# Engineering a nanobody against an MTTase N-terminal domain

The target was the MTTase N-terminal domain of tRNA-2-methylthio-N(6)-dimethylallyladenosine synthase from Bifidobacterium longum.

Target sequence: GVFHIHTLGCQMNVHDSERIAGVLEANGYVPATEDQINDNDLDLLVLNTCAVRENAAERMYGTIGRFNRVKLVRPNLQIAVGGCMAQLDRKKIADTAPWVSAVFGTKNIEDLPKLLDQNRA

Starting nanobody, numbered sequentially: QVQLVESGGGVVQAGGSLRLSCAASGSTSFKYIAAWYRQAPGNVRRLVAAIDGGTGVANYEDSVRGRFTISRDNAENTVSLQMNSLKPEDTAIYYCNVFRFYAGGGDFYESWGQGTQVTVSS

Predicted complex (target, then binder):
């Protein structure tokens, strides 16, 4: 499928974004083109979150909420939330945002393809 | 920049109908995700309906499904919400919204209208 990684906040996330992309590409995903991103024409959107800033949770949940409307009209789009904030708040994200297909932390980036496959079933 | 202007709000008796309209100016793409939200006094703004500007696929929150219909008119660059069988709990300020990714820098494009009041009297 076609993927895009949206990185929230800090520069430390760049290395995690590269790892996430590497794992996805190794599992048959292809990076989205600019046109595909601008048209929201994606199979997978990854939100790579940061826990460094004050109010990081509120910013993350606000961003997650923005994508509810996209999921409603493009139900095959999978949304995954990862990074430092997802590591801390995994259960709360899953409970609060049922439209999120996978939540993964900094320590289990390699599990992302498995998590996505489980939610497709 | 896209600017959104809502119209069609007003006062109606329970069981009645209203049609809200949202005109977009300066629009650069029909593929935007458009939506209607509503906010009742003392409550947070909540999604009512959304439509994919490209495919025309629509979806609704359960409380309005079967009563409300979201639609778009590409020629007029408008999004509408037909509201039938209105109930007092539908009373709220209704907001039009457009959303898409902006590829440069990972930012989002999002625009909101100023809102139009809908009041359903019993």
């Amino acid at each position: 499928g076609v993927f895009h990684i949206h990185t929230l906040g800090c520069q430390m996330n760049v290395h995690d974004s590269e790892r996430i992309a590497g794992v996805l590409e190794a599992n048959g995903y292809v990076p989205a083109t600019e046109d595909q991103i601008n048209d929201n024409d994606l199979d997978l959107l990854v939100l790579n979150t940061c826990a460094v800033r004050e109010n990081a949770a509120e910013r993350m949940y606000g961003t997650i909420g923005r994508f509810n409307r996209v999921k409603l009209v493009r139900p095959n789009l999978q949304i995954a939330v990862g990074g430092c904030m997802a590591q801390l708040d995994r259960k709360k994200i899953a409970d609060t945002a049922p439209w999120v297909s996978a939540v993964f932390g900094t320590k289990n980036i390699e599990d992302l393809p498995k998590l996505l496959d489980q939610n497709r079933a | 920049q896209v600017q959104l202007v809502e119209s069609g709000g007003g006062v109606v008796q329970a069981g009645g109908s209203l049609r809200l309209s949202c005109a977009a100016s300066g629009s650069t793409s029909f593929k935007y995700i458009a939506a209607w939200y509503r906010q009742a006094p003392g409550n947070v703004r909540r999604l009512v309906a959304a439509i994919d500007g490209g495919t025309g696929v629509a979806n609704y929150e359960d409380s309005v499904r079967g009563r409300f219909t979201i639609s778009r008119d590409n020629a007029e660059n408008t999004v509408s919400l037909q509201m039938n069988s209105l109930k007092p709990e539908d009373t709220a300020i209704y907001y039009c919204n457009v959303f898409r990714f902006y590829a440069g820098g990972g930012d989002f494009y999002e625009s909101w209208g100023q809102g139009t009041q809908v009041t359903v009297s019993s």

All structures and binding effects here were computed, so experiments might show otherwise.

## CDR2 and the base of CDR3

The first trial combined D52Q in CDR2 with N97Y in CDR3. The starting design was predicted to bind far better than this variant and was retained. Binder D52 had touched target V73 and formed a salt bridge with target R74, while binder N97 had hydrogen-bonded to target R69. The variant could not be placed reliably on the target, perhaps because of the lost charge, the added bulk or both.

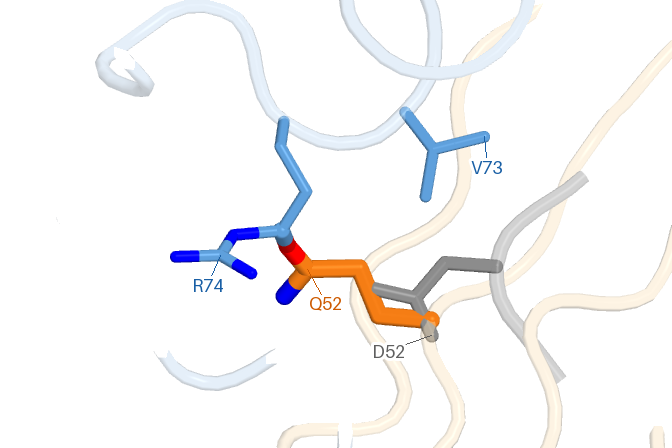
D52Q beside target V73 and R74, with the old side chain gray, the new one orange and target residues blue. These views use one predicted model apiece and draw its polar contacts as dashes; some don't hold up in repeat predictions, and the text doesn't count them.

## The middle of CDR3

G104R placed predicted binding above that of the starting design. The glycine had made no persistent contact, whereas arginine formed a salt bridge with target E34, lay against target I37 and hydrogen-bonded through its backbone to target H6. Binder A103 and G105 gained backbone hydrogen bonds, although binder L47 and F99 lost some packing. Arginine's long, positively charged side chain plausibly suited this acidic helix, and G104R was carried forward.

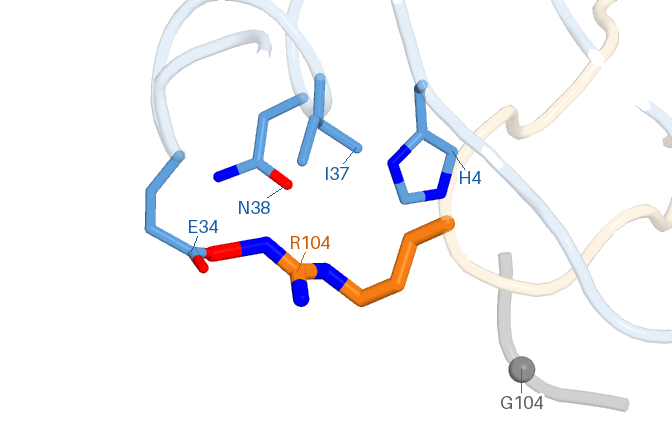
G104R near target H4, E34, I37 and N38, with the old binder laid onto the new pose.

With G106L, predicted binding remained about unchanged. Glycine had only grazed target H6, while leucine reached target H6, L8, L47, T63 and F67. The extra packing did not explain the neutral result, and the substitution was not kept.

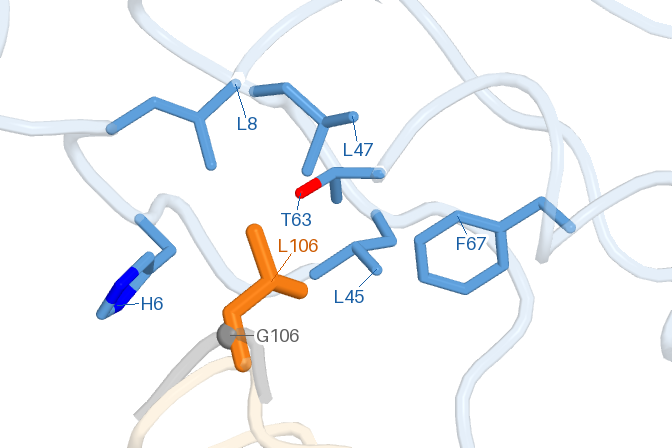
G106L among target H6, L8, L45, L47, T63 and F67.

## Across the three loops

After D52N in CDR2 and F101K in CDR3, the modelled interface was far less stable than that of the best design so far. Binder F101 had rested against target L45 and F67, its backbone bonded to target N40. No dependable pose emerged for the variant. Lysine brought charge to a hydrophobic site, and asparagine removed the charge that paired with target R74, so either could have been responsible.

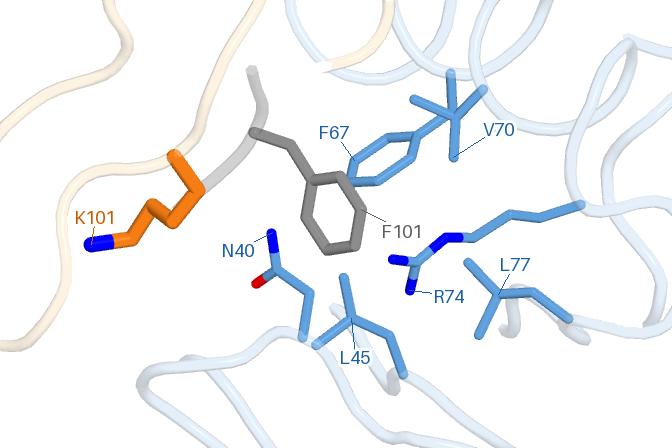
F101K near target N40, L45, F67 and V70, with the variant laid onto the earlier design's pose.

Introduced together, S29L in CDR1 and F101Y improved predicted binding, and both were kept. Binder position 29 made no lasting target contact before or after. Tyrosine preserved the aromatic packing against target L45 and F67 and the backbone bond to target N40. Meanwhile, binder A103 lost its bond to target N40, and binder R104 left target I37. These contacts neither explained the gain nor assigned it to one substitution.

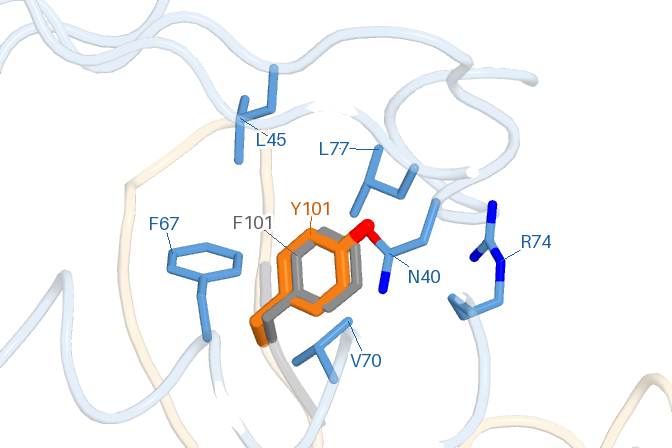
F101Y beside target N40, L45, F67 and V70.

Between the best design so far and its F108M variant in CDR3, the predictions favored the former by a wide margin. Phenylalanine had leaned on target R66, whereas methionine met target T63 and F67. Gains elsewhere, including a salt bridge from binder E110 to target R66, did not compensate. A flat, rigid ring may have fitted this helix better than a flexible chain.

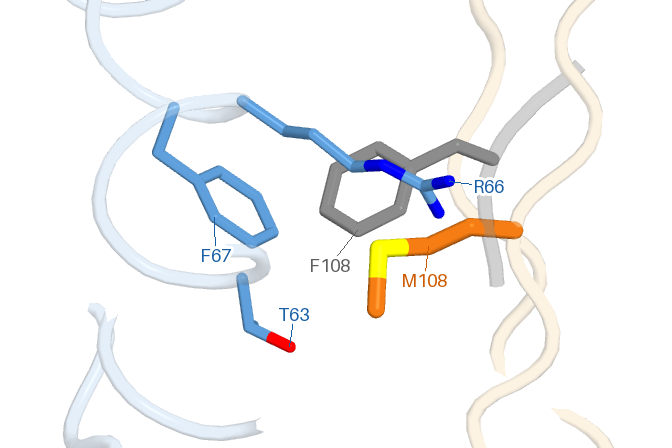
F108M beside target T63, R66 and F67.

V57T in CDR2 came out roughly level with the best design so far in predicted binding and was not adopted. Both side chains touched target V73. Threonine has nearly the same branched shape as valine, which probably explained the tolerance.

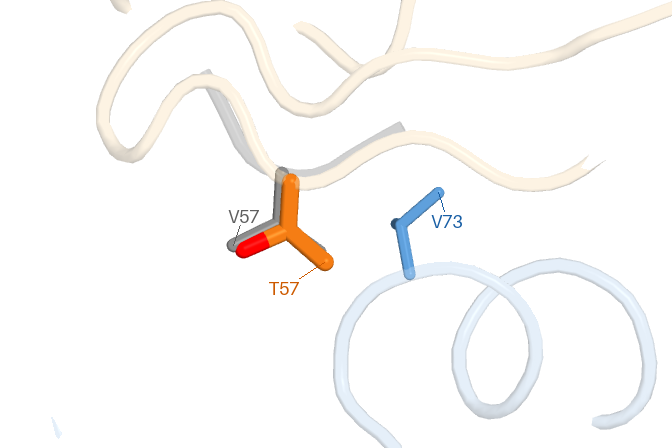
V57T next to target V73.

## CDR3 and its neighbors

With G105R and G106R in CDR3, predicted binding deteriorated. Both glycines had brushed target H6. Binder R105 found no steady partner, while R106 lay against target H6 and hydrogen-bonded to the backbone of target T7. Polar contacts appeared elsewhere, including a salt bridge from binder R100 to target D39, but binder A103 lost its backbone bond to target H4. Crowding positive charges beside binder R104 may have outweighed the gains.

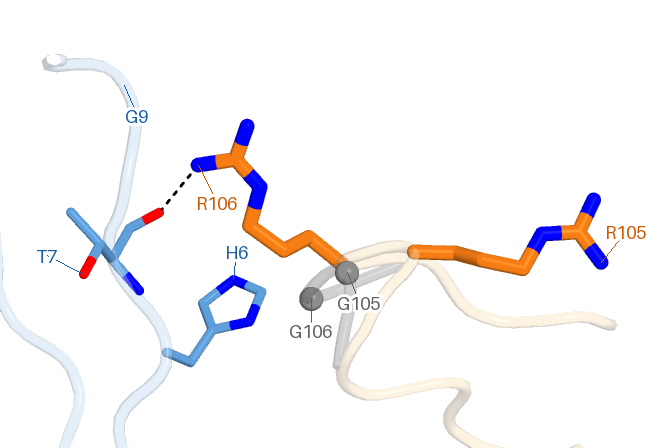
G105R and G106R near target H6, T7 and G9.

The interface after I51E in CDR2 and F99D in CDR3 was predicted to be less stable. Binder position 51 remained at the fringe of target V73. Binder F99 had covered target R66, R69 and V70; aspartate formed salt bridges with both arginines but kept packing only with R66. Binder A103 again lost its bond to target H4. Charge pairing may have been a poor exchange for the ring's surface, although I51E could also have contributed.

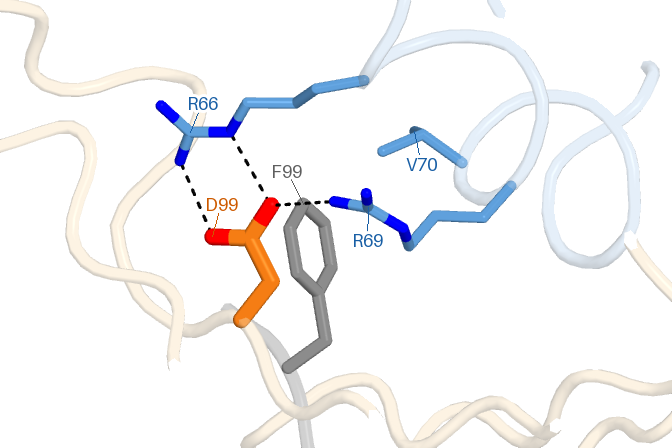
F99D beside target R66, R69 and V70.

Introduced alone, G106R impaired predicted binding. Glycine's faint contact with target H6 gave way to an arginine with no consistent partner, although binder N97 regained its hydrogen bond to target R69. Arginine here was therefore unfavorable even without G105R, perhaps because the nearby target surface was largely hydrophobic.

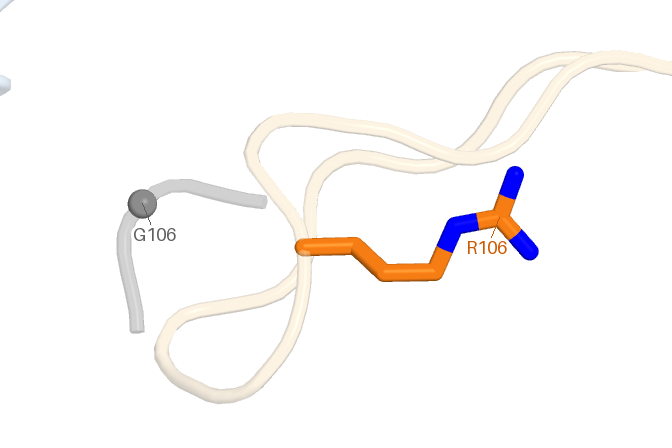
G106R, with the old binder laid onto the new pose and no target residue close enough to draw.

Compared with the F108K variant, the best design so far was by far the better predicted binder. The ring's packing against target R66 was replaced by glancing contacts with target H6, T63 and R66, and binder Y101 lost its backbone bond to target N40. Repulsion from target R66 was possible, but neutral methionine had also fared badly, suggesting the missing ring as the common cause.

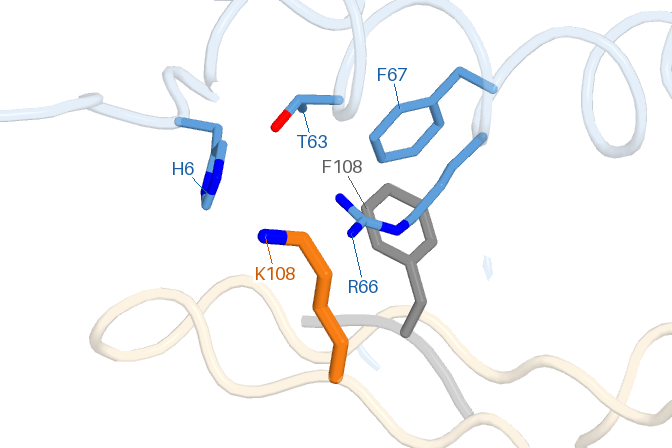
F108K near target H6, T63, R66 and F67.

A103G with R104K placed predicted binding below that of the best design so far. The backbone bond from binder position 103 moved from target H4 to N38. Lysine only skimmed target E34 and N38, losing arginine's salt bridge despite having the same charge. Its shorter reach or glycine's added flexibility could have accounted for the decline.

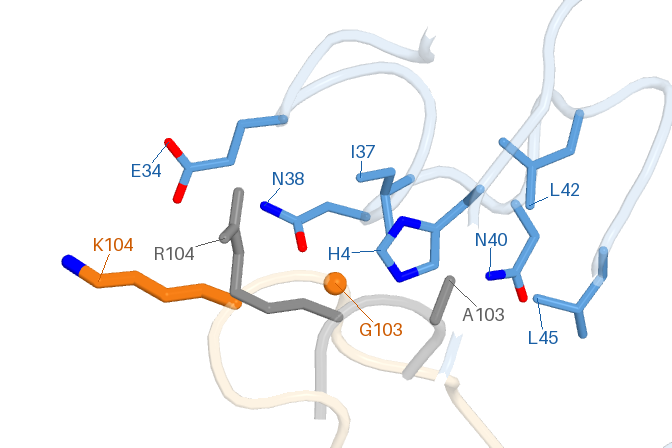
A103G and R104K near target H4, E34, I37, N38 and N40.

With F99W, predicted binding weakened. Tryptophan met target R66, R69 and V70, just as phenylalanine had, so the contacts offered no explanation. The larger ring may have fitted the helix less comfortably.

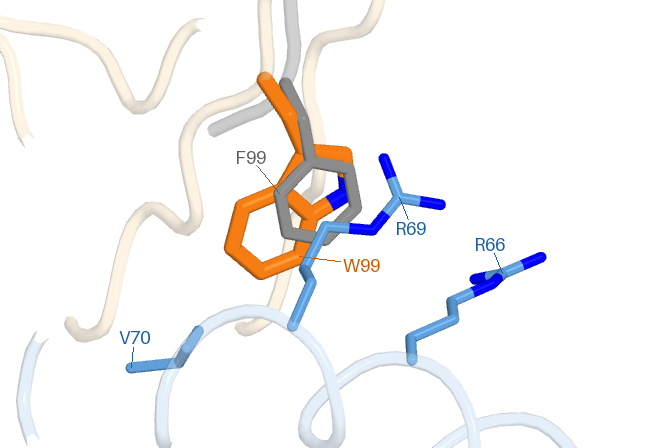
F99W beside target R66, R69 and V70.

After I33F in CDR1 and R100Y in CDR3, the computed interface was much less stable. Binder F33 kept isoleucine's contacts with target V70 and V73 and added target R74, while binder N59 lost its packing against target L72. Binder Y100, like the arginine, hydrogen-bonded to the backbone of target N38. Crowding at position 33 or loss of positive charge near target D39 may have been to blame.

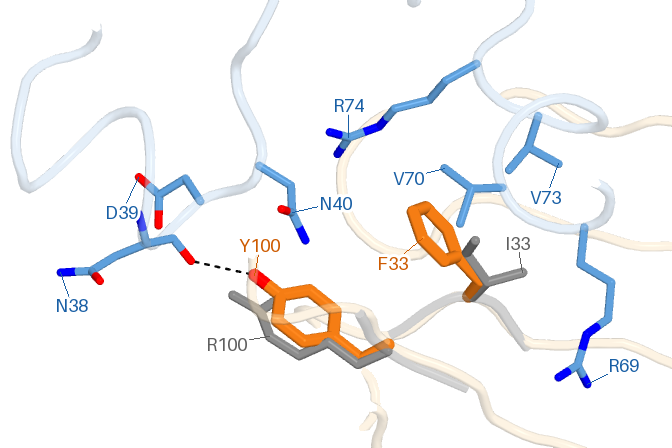
I33F and R100Y with target N38, D39, V70, V73 and R74.

When introduced together, G105T and G106L improved predicted binding, and both were kept. Threonine, like glycine, scarcely met target H6, but leucine settled against target H6, L47 and F67. Binder N97 regained its bond to target R69, while binder N59 lost packing against target L72. Leucine alone had been neutral before S29L and F101Y were adopted, so the gain may have depended on threonine or on that changed background.

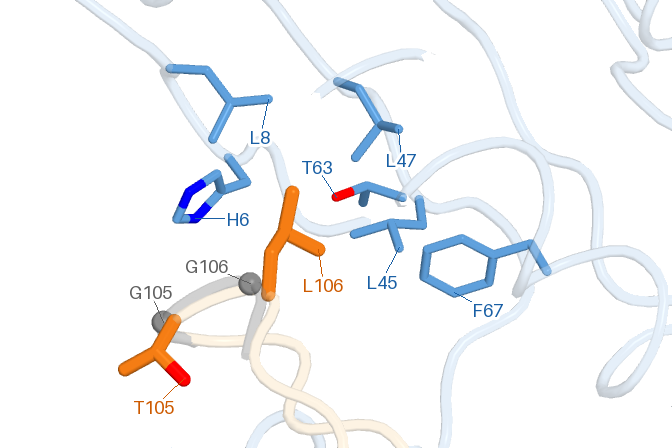
G105T and G106L among target H6, L8, L45, L47, T63 and F67.

## The interface as a whole

The best design overall carried S29L, F101Y, G104R, G105T and G106L. It was predicted to bind far better than the start, with a confidently modelled interface.

Final sequence: QVQLVESGGGVVQAGGSLRLSCAASGSTLFKYIAAWYRQAPGNVRRLVAAIDGGTGVANYEDSVRGRFTISRDNAENTVSLQMNSLKPEDTAIYYCNVFRYYARTLDFYESWGQGTQVTVSS

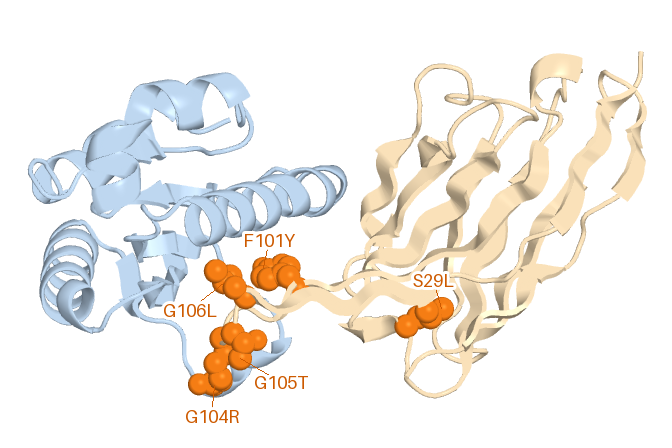
The final complex, with the target pale blue, the binder pale orange and side chains that differ from the start as orange spheres.

The predictions favored a CDR3 that laid aromatic rings along the target helix spanning T63 to V73: phenylalanine at binder positions 99 and 108, and tyrosine at 101, adopted together with L29. They also favored arginine at 104, paired with target E34, and leucine at 106 alongside T105, spanning the target's strands and F67.

Around this core, binder I33 and V57 supplied compact, branched side chains against target V73, with threonine tolerated at 57. Binder D52 paired with target R74, binder Y37, N97 and E110 gave target R69 polar partners, and binder N59 and R100 bonded to the target backbone.

The predictions disfavored methionine or lysine at binder position 108, tryptophan at 99 and arginine at 106. Paired substitutions also cautioned, less conclusively, against neutralizing D52, placing charge at 99 or 101, shortening R104 to lysine and enlarging 33 or 97. Additional contacts alone were no guarantee of better predicted binding.